Side-chain changes in a nanobody against a Hemiselmis stress-response A/B barrel protein

The target is a stress-response A/B barrel domain-containing protein from Hemiselmis.

Target sequence: MPVKHIVLFKFKADAGDDKISAVKDGLLALKPSLPGILDMSFGATFMHDRAQGYTHALVVDLKDKDALTEYAGNADHVAVITNHIKPNLDAPPLAMDYEF

Starting nanobody sequence: QVQLQESGGGLVQAGGSLRLSCKASGIIFSLYTMTWYRQAPGKERELVALITFRGSTKTVDSVKGRFTISRDNVQNTVYLEMNNLKPEDTAVYYCNADKLGLWVDYWGQGTQVTVSS

Predicted complex (target, then binder):
């Protein structure tokens, strides 16, 4: 069963557009190298009132739960987290996963 | 109590080799991503290489082909094999342990690597 992996980020207010672009580019670059990724999107919320301080979302469609595990343990993915995401976060991300 | 203990640093001539070790205690080692960082005087700490809980590895371009990261989940140890060392590799090397999603990571005290020209 395909999996939807959803991550909400609280980026620091002073995280510049260059920093956020590096996150987006790094995450989207994973798709060609991980064939279990069916689709990816990353973007800023345009509705702030109900966002509870989250600023951006990542949505990843994965082939199955095994593909999610390969994504999580992929070194290029972890390098994007370490180099680009973590330094710019105000708080830990919120993550949810479901089958569809 | 979590402890990360680096070893294997020292003084080496350019073109030489060193093997760094980092032994972990107080964690379920096989569940952690292990990362080597380095910091040269007056510079920011930089990622050198990482190995995930799945055994997937990444090294930075400046050391690619020269440095190899590996892990031994029985000995709870991560290694950095450094070959063809250059003076610009001179730094304190730090071991880091991180379990994805916990957002709490652990650091060793560091080991000095000095490469003479």
């Amino acid at each position: 069963m395909p999996v939807k992996h959803i991550v909400l980020f609280k980026f620091k207010a002073d995280a510049g557009d260059d920093k956020i672009s590096a996150v987006k580019d790094g995450l989207l670059a994973l798709k060609p190298s991980l064939p279990g990724i069916l689709d990816m999107s990353f973007g800023a919320t345009f509705m702030h009132d109900r966002a509870q301080g989250y600023t951006h979302a990542l949505v990843v469609d994965l082939k199955d739960k095994d593909a999610l595990t390969e994504y999580a343990g992929n070194a290029d993915h972890v390098a994007v987290i370490t180099n680009h995401i973590k330094p710019n976060l105000d708080a830990p991300p919120l993550a949810m996963d479901y089958e569809f | 109590q979590v402890q990360l203990q680096e070893s294997g640093g020292g003084l080496v001539q350019a073109g030489g080799s060193l093997r760094l070790s980092c032994k972990a205690s107080g964690i379920i080692f096989s569940l952690y991503t292990m990362t080597w960082y380095r910091q040269a005087p007056g510079k920011e700490r930089e990622l050198v290489a990482l190995i995930t809980f799945r055994g997937s590895t990444k090294t930075v371009d400046s050391v690619k082909g020269r440095f190899t990261i590996s892990r031994d989940n029985v000995q709870n140890t991560v290694y950095l094999e450094m070959n063809n060392l250059k003076p610009e590799d001179t730094a304190v090397y730090y071991c880091n342990a991180d379990k994805l999603g916990l957002w709490v990571d652990y650091w060793g005290q560091g080991t000095q690597v000095t490469v003479s020209s």

All structures and effects on binding described here come from computational prediction, not from laboratory measurement.

The first candidate is Ser56Arg, in the binder's CDR2 (residues are numbered sequentially along each chain). Ser56 lies against target Asn74 and Ala75 and hydrogen bonds to the Ala75 backbone. With the starting design as the baseline, the change sharply lowers predicted affinity. The complex is too uncertain to assign contacts to the arginine. Probably a long, charged side chain cannot fit where serine sits close to the target backbone.

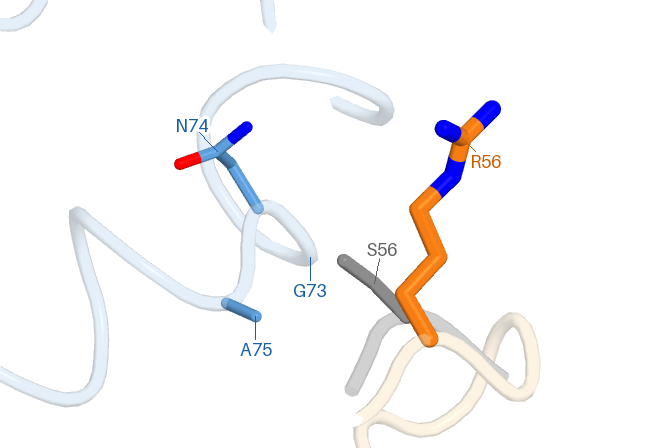
Binder Ser56Arg is shown with the old side chain in gray, the new one in orange, and target Gly73, Asn74 and Ala75 in blue. Each close-up shows one of several predicted models, with close polar atoms joined by dashes; the discussion ignores those that don't recur across predictions.

Ser56Leu replaces the same serine, next to target Asn74 and Ala75, with a hydrophobic residue. On this prediction, it would make binding much weaker, so Ser56 stays. Again the binder cannot be placed reliably. Since charged and nonpolar replacements both fare badly, the likely requirement is serine's small size, its hydroxyl, or both.

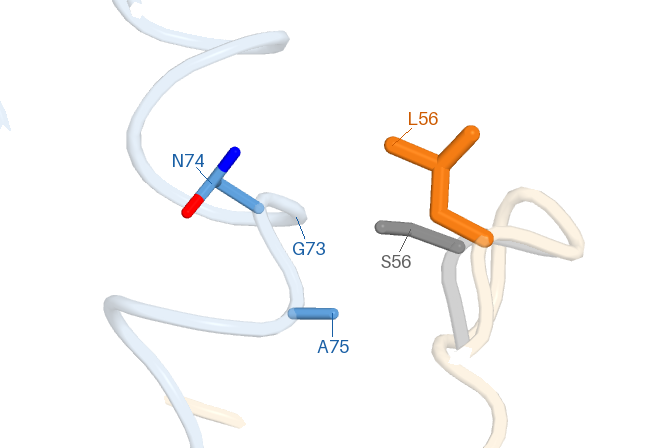
Binder Ser56Leu is shown beside target Gly73, Asn74 and Ala75.

Leu31Thr changes a CDR1 residue that has no consistent contact with the target. In this variant, the modelled bond with the target is stronger than in the starting design, and it becomes the best design so far. Thr31 makes no lasting contact either, so the contacts do not explain the gain.

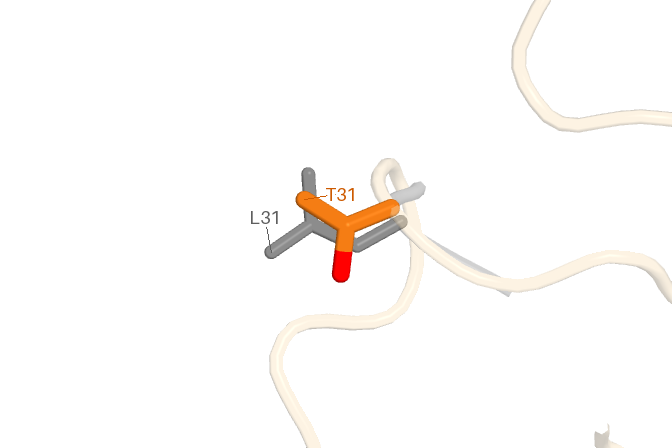
Binder Leu31Thr is shown with no target residue near enough to draw.

Lys58Ile changes a CDR2 lysine that forms a salt bridge with target Asp76 and rests against Ala79. Against the best design so far, it is predicted to leave the nanobody a poorer binder, and Lys58 is retained. Isoleucine touches target Ala75 and Asp76 but has no charge to pair with the carboxylate. Its nonpolar contact apparently does not make up for the salt bridge.

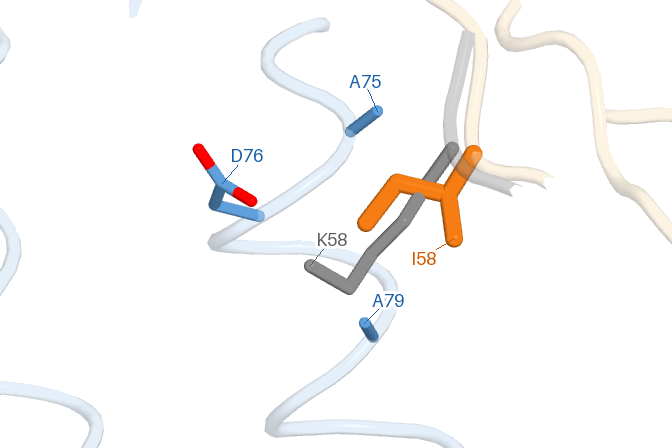
Binder Lys58Ile is shown with target Ala75, Asp76 and Ala79.

Arg54Leu changes a CDR2 arginine that lies against target Thr69 and Gly73 and forms a salt bridge with Glu70. Relative to the best design so far, it raises predicted affinity, and it is carried forward with Thr31. Leucine keeps the contacts with Thr69 and Gly73 and gives up the salt bridge. An exposed ion pair often contributes little, because water solvates both partners well, and leucine may cover the same patch with less flexibility to lose on binding.

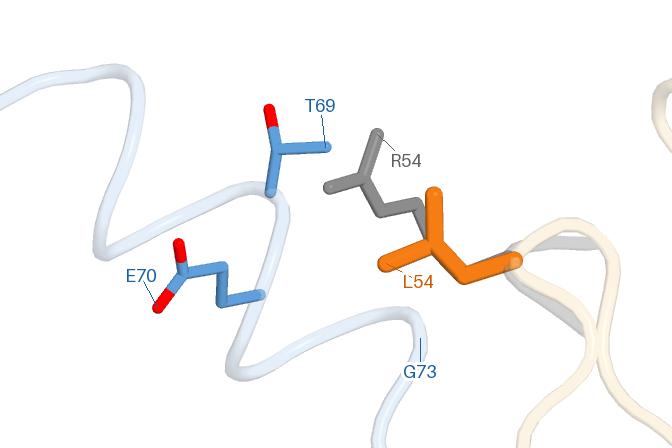
Binder Arg54Leu is shown with target Thr69, Glu70 and Gly73.

Thr33Ala shortens a CDR1 residue that only grazes target Val78. On this prediction, binding would be about the same, and the change is not adopted. Alanine brushes Val78 just as lightly, which suggests that threonine's hydroxyl and methyl groups add little here.

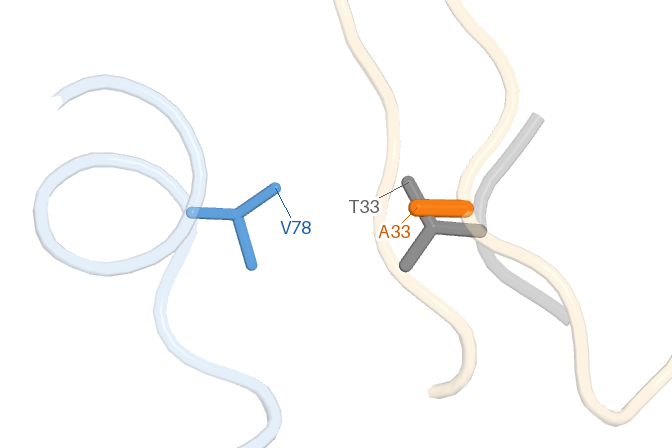
Binder Thr33Ala is shown next to target Val78.

Gly55Ser adds a side chain at a CDR2 position with no persistent target contact. In this variant, the modelled bond is about as strong as in the best design so far, which keeps Gly55. Serine finds no regular partner on the target. The loop seems able to accept a small side chain without profiting from it.

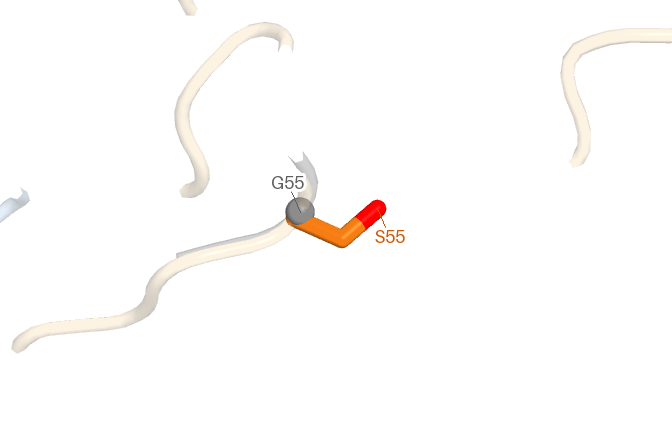
Binder Gly55Ser is shown with no target residue within drawing range.

Thr33Pro puts a rigid ring in place of the binder threonine that skims target Val78. It is predicted to leave binding essentially unchanged, so Thr33 stays. Proline sits more fully against Val78, and binder Leu100 gains contacts with target Lys86, Leu89 and Pro93. The added contacts bring no clear computed benefit, so touching more of the target is not enough reason to keep a change.

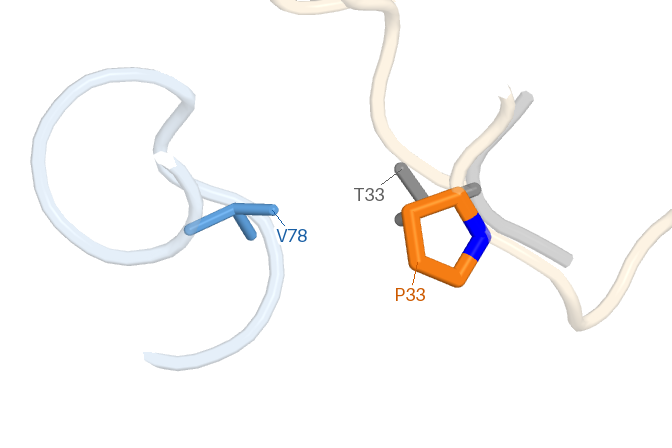
Binder Thr33Pro is shown next to target Val78.

Leu54Ala trims the binder leucine that covers target Thr69 and Gly73. With the best design so far as the baseline, it lowers predicted affinity and is set aside. Alanine still meets Gly73 but no longer reaches Thr69, suggesting that this position needs enough length to span both.

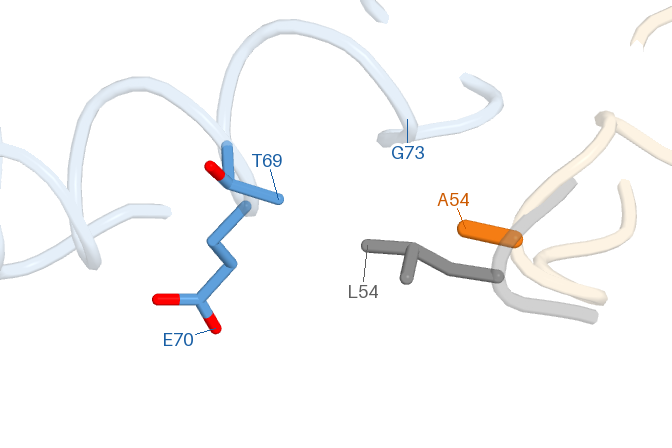
Binder Leu54Ala is shown with target Thr69, Glu70 and Gly73.

Leu54Ser puts a small polar residue in place of that same leucine over target Thr69 and Gly73. On this prediction, it would make binding weaker, and Leu54 remains. Serine hydrogen bonds to the Gly73 backbone but loses leucine's close fit against both residues. A new hydrogen bond largely replaces one made with water, so it probably cannot repay that loss.

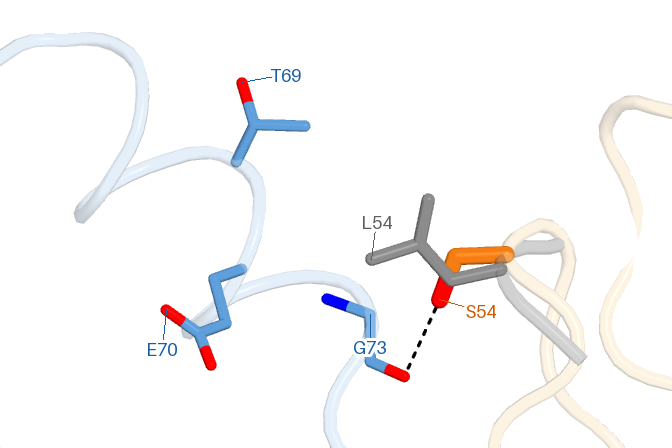
Binder Leu54Ser is shown with target Thr69, Glu70 and Gly73.

Phe53Tyr adds a hydroxyl to the CDR2 ring that rests on target Ala72 and Gly73. In this variant, the modelled bond is far weaker than in the best design so far, so Phe53 is kept. Tyrosine still touches Gly73 and hydrogen bonds to its backbone, but the Ala72 contact disappears. Accommodating the hydroxyl may shift the ring off a snug nonpolar seat.

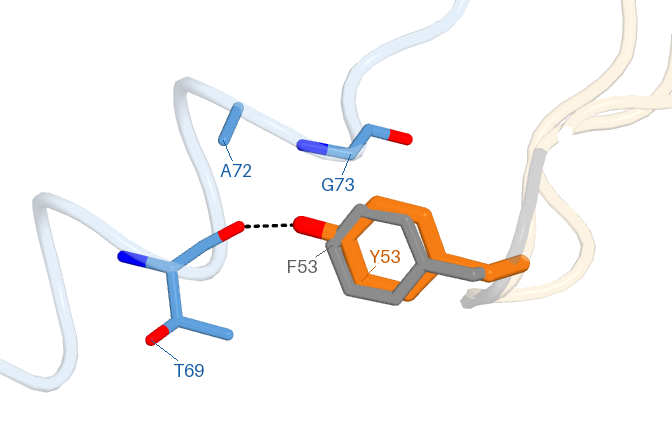
Binder Phe53Tyr is shown with target Thr69, Ala72 and Gly73.

Leu54Phe exchanges the binder leucine against target Thr69 and Gly73 for an aromatic residue. Against the best design so far, it is predicted to make a much poorer binder and is dropped. The ring touches target Thr69, Glu70 and Gly73, so lost contacts do not explain the result. Shape may matter as well as reach, with a broad, rigid ring fitting less comfortably than leucine's branched chain.

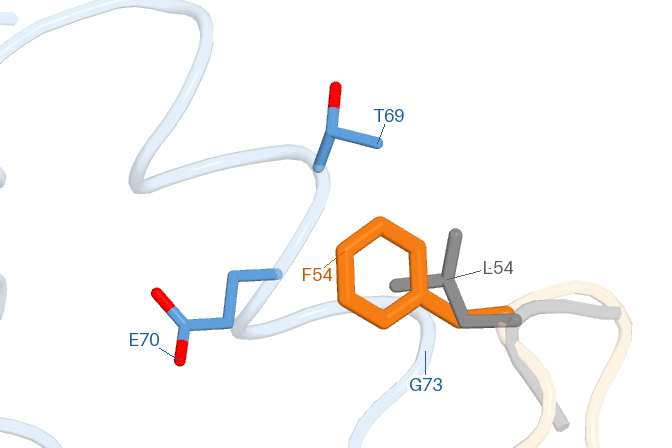
Binder Leu54Phe is shown with target Thr69, Glu70 and Gly73.

Asp98Asn neutralizes the CDR3 aspartate that forms a salt bridge with target Lys86. It keeps predicted affinity near that of the best design so far and is not carried forward. Asparagine makes only glancing contact with Lys86, while binder Leu100 loses touch with target Ile81 and binder Trp103 with target Lys86. These interactions appear to contribute little on balance.

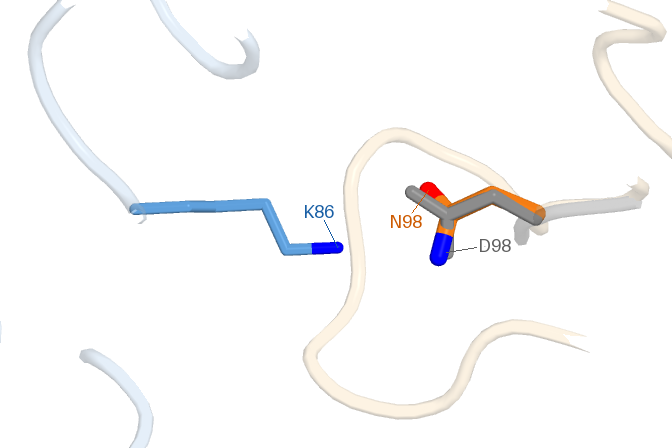
Binder Asp98Asn is shown beside target Lys86.

Leu100Met places a more flexible hydrophobic chain at the CDR3 position that leans on target Ile81. On this prediction, binding would be little different, and Leu100 stays. Methionine keeps the Ile81 contact, so leucine's branching does not seem essential.

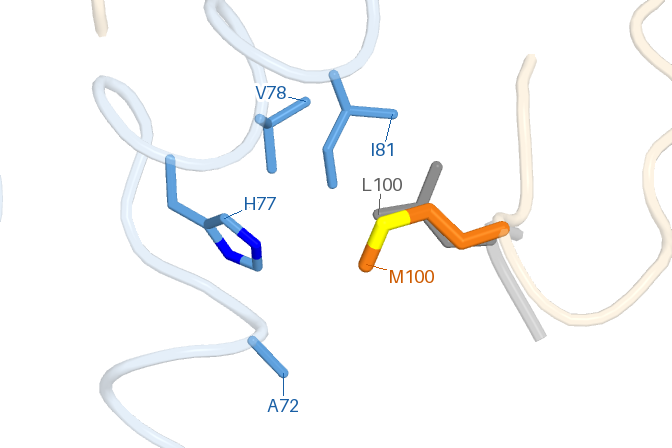
Binder Leu100Met is shown with target Ala72, His77, Val78 and Ile81.

Thr52Ser removes a methyl group from a CDR2 threonine that hydrogen bonds to the target's Gly73 backbone and nestles against Gly73, Ala75 and Val78. In this variant, modelled binding is far weaker than in the best design so far, and Thr52 is retained. Serine preserves the hydrogen bond and the Gly73 contact but loses Ala75 and Val78. The methyl probably fills a small nonpolar space between them, and may also help hold the hydroxyl in position.

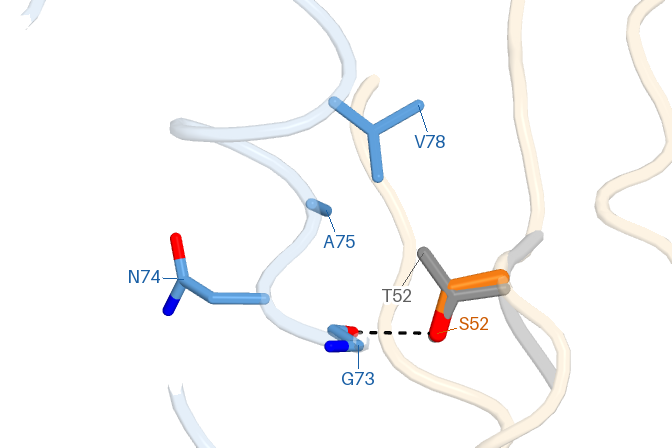
Binder Thr52Ser is shown with target Gly73, Asn74, Ala75 and Val78.

Leu100Phe enlarges the binder leucine that touches target Ile81. Against the best design so far, it is predicted to leave the nanobody about as good a binder, and it is not adopted. Phenylalanine meets Ile81 as leucine and methionine do. This site seems to accept several hydrophobic shapes without rewarding extra bulk.

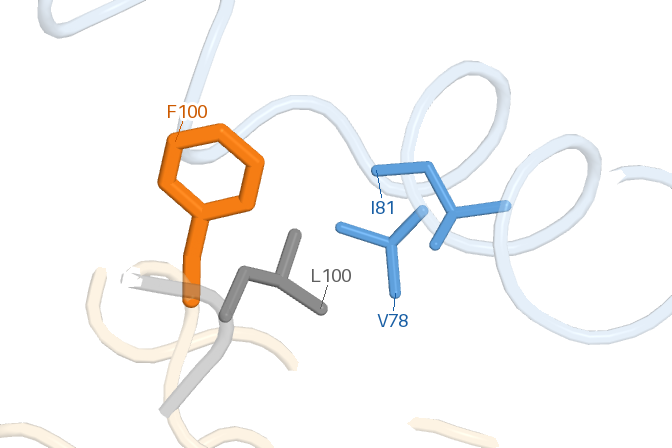
Binder Leu100Phe is shown with target Val78 and Ile81.

Leu50Phe enlarges a CDR2 leucine seated against target Ala75, Val78 and Ala79. With the best design so far as the baseline, it lowers predicted affinity, so Leu50 stays. The ring touches the same residues, but binder Ser56 loses its contact with target Asn74 and its hydrogen bond to the Ala75 backbone. The extra bulk likely props a neighboring part of the loop away from the target.

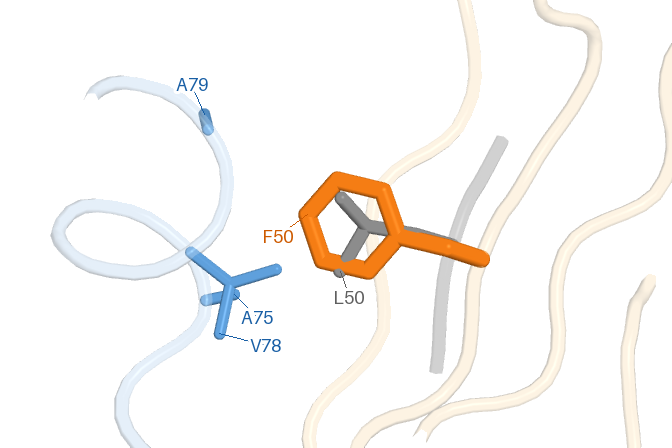
Binder Leu50Phe is shown with target Ala75, Val78 and Ala79.

Gly101Arg introduces a long, charged side chain at a CDR3 glycine with no stable target contact. On this prediction, it would make binding stronger, and it is kept. Arginine has no regular target partner either, but binder Leu100 now reaches target Val78 and binder Trp103 reaches target Ile81. The benefit may be indirect, with the replacement of a flexible glycine favoring a loop shape that seats these neighbors better.

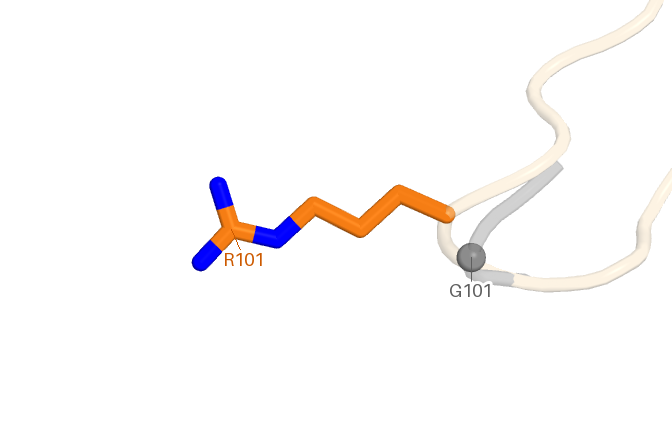
Binder Gly101Arg is shown with no target residue close enough to include.

The best design overall is Leu31Thr + Arg54Leu + Gly101Arg, which is predicted to bind far better than the starting nanobody and has a confidently modelled interface.

Final nanobody sequence: QVQLQESGGGLVQAGGSLRLSCKASGIIFSTYTMTWYRQAPGKERELVALITFLGSTKTVDSVKGRFTISRDNVQNTVYLEMNNLKPEDTAVYYCNADKLRLWVDYWGQGTQVTVSS

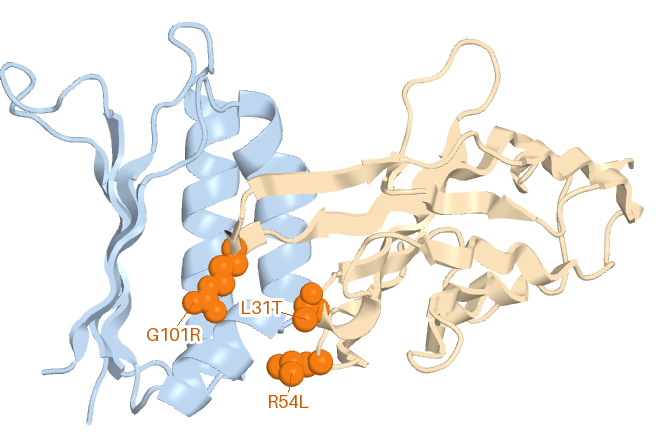
The whole final complex is shown with the target in pale blue, the binder in pale orange, and binder Thr31, Leu54 and Arg101 as orange spheres.

The predictions favor a binder whose CDR2 fits closely over the target from Thr69 to Ala79, where small residues leave the backbone accessible. On the binder, that means leucine at 50, threonine at 52 for both its hydroxyl and its methyl, phenylalanine at 53, a medium aliphatic chain such as leucine at 54, and a small hydrogen-bonding serine at 56. Salt bridges are best judged individually: binder Lys58 with target Asp76 appears worth keeping, while those to target Glu70 and Lys86 appear dispensable.

In CDR3, the favored design lays Leu100 and Trp103 across a patch formed by target Val78, Ile81, Lys86, Leu89, Pro92 and Pro93. Binder position 100 accepts leucine, methionine or phenylalanine, while the case for Trp103 rests on its contacts alone. Binder Thr31 and Arg101 are favored despite lacking consistent target contacts, and positions 33 and 55 are indifferent to the changes tried. The predictions argue against bulky residues at binder 56, an aromatic ring at 50 or 54, a short side chain at 54, a hydroxyl on the ring at 53, and loss of the methyl at 52 or the charge at 58.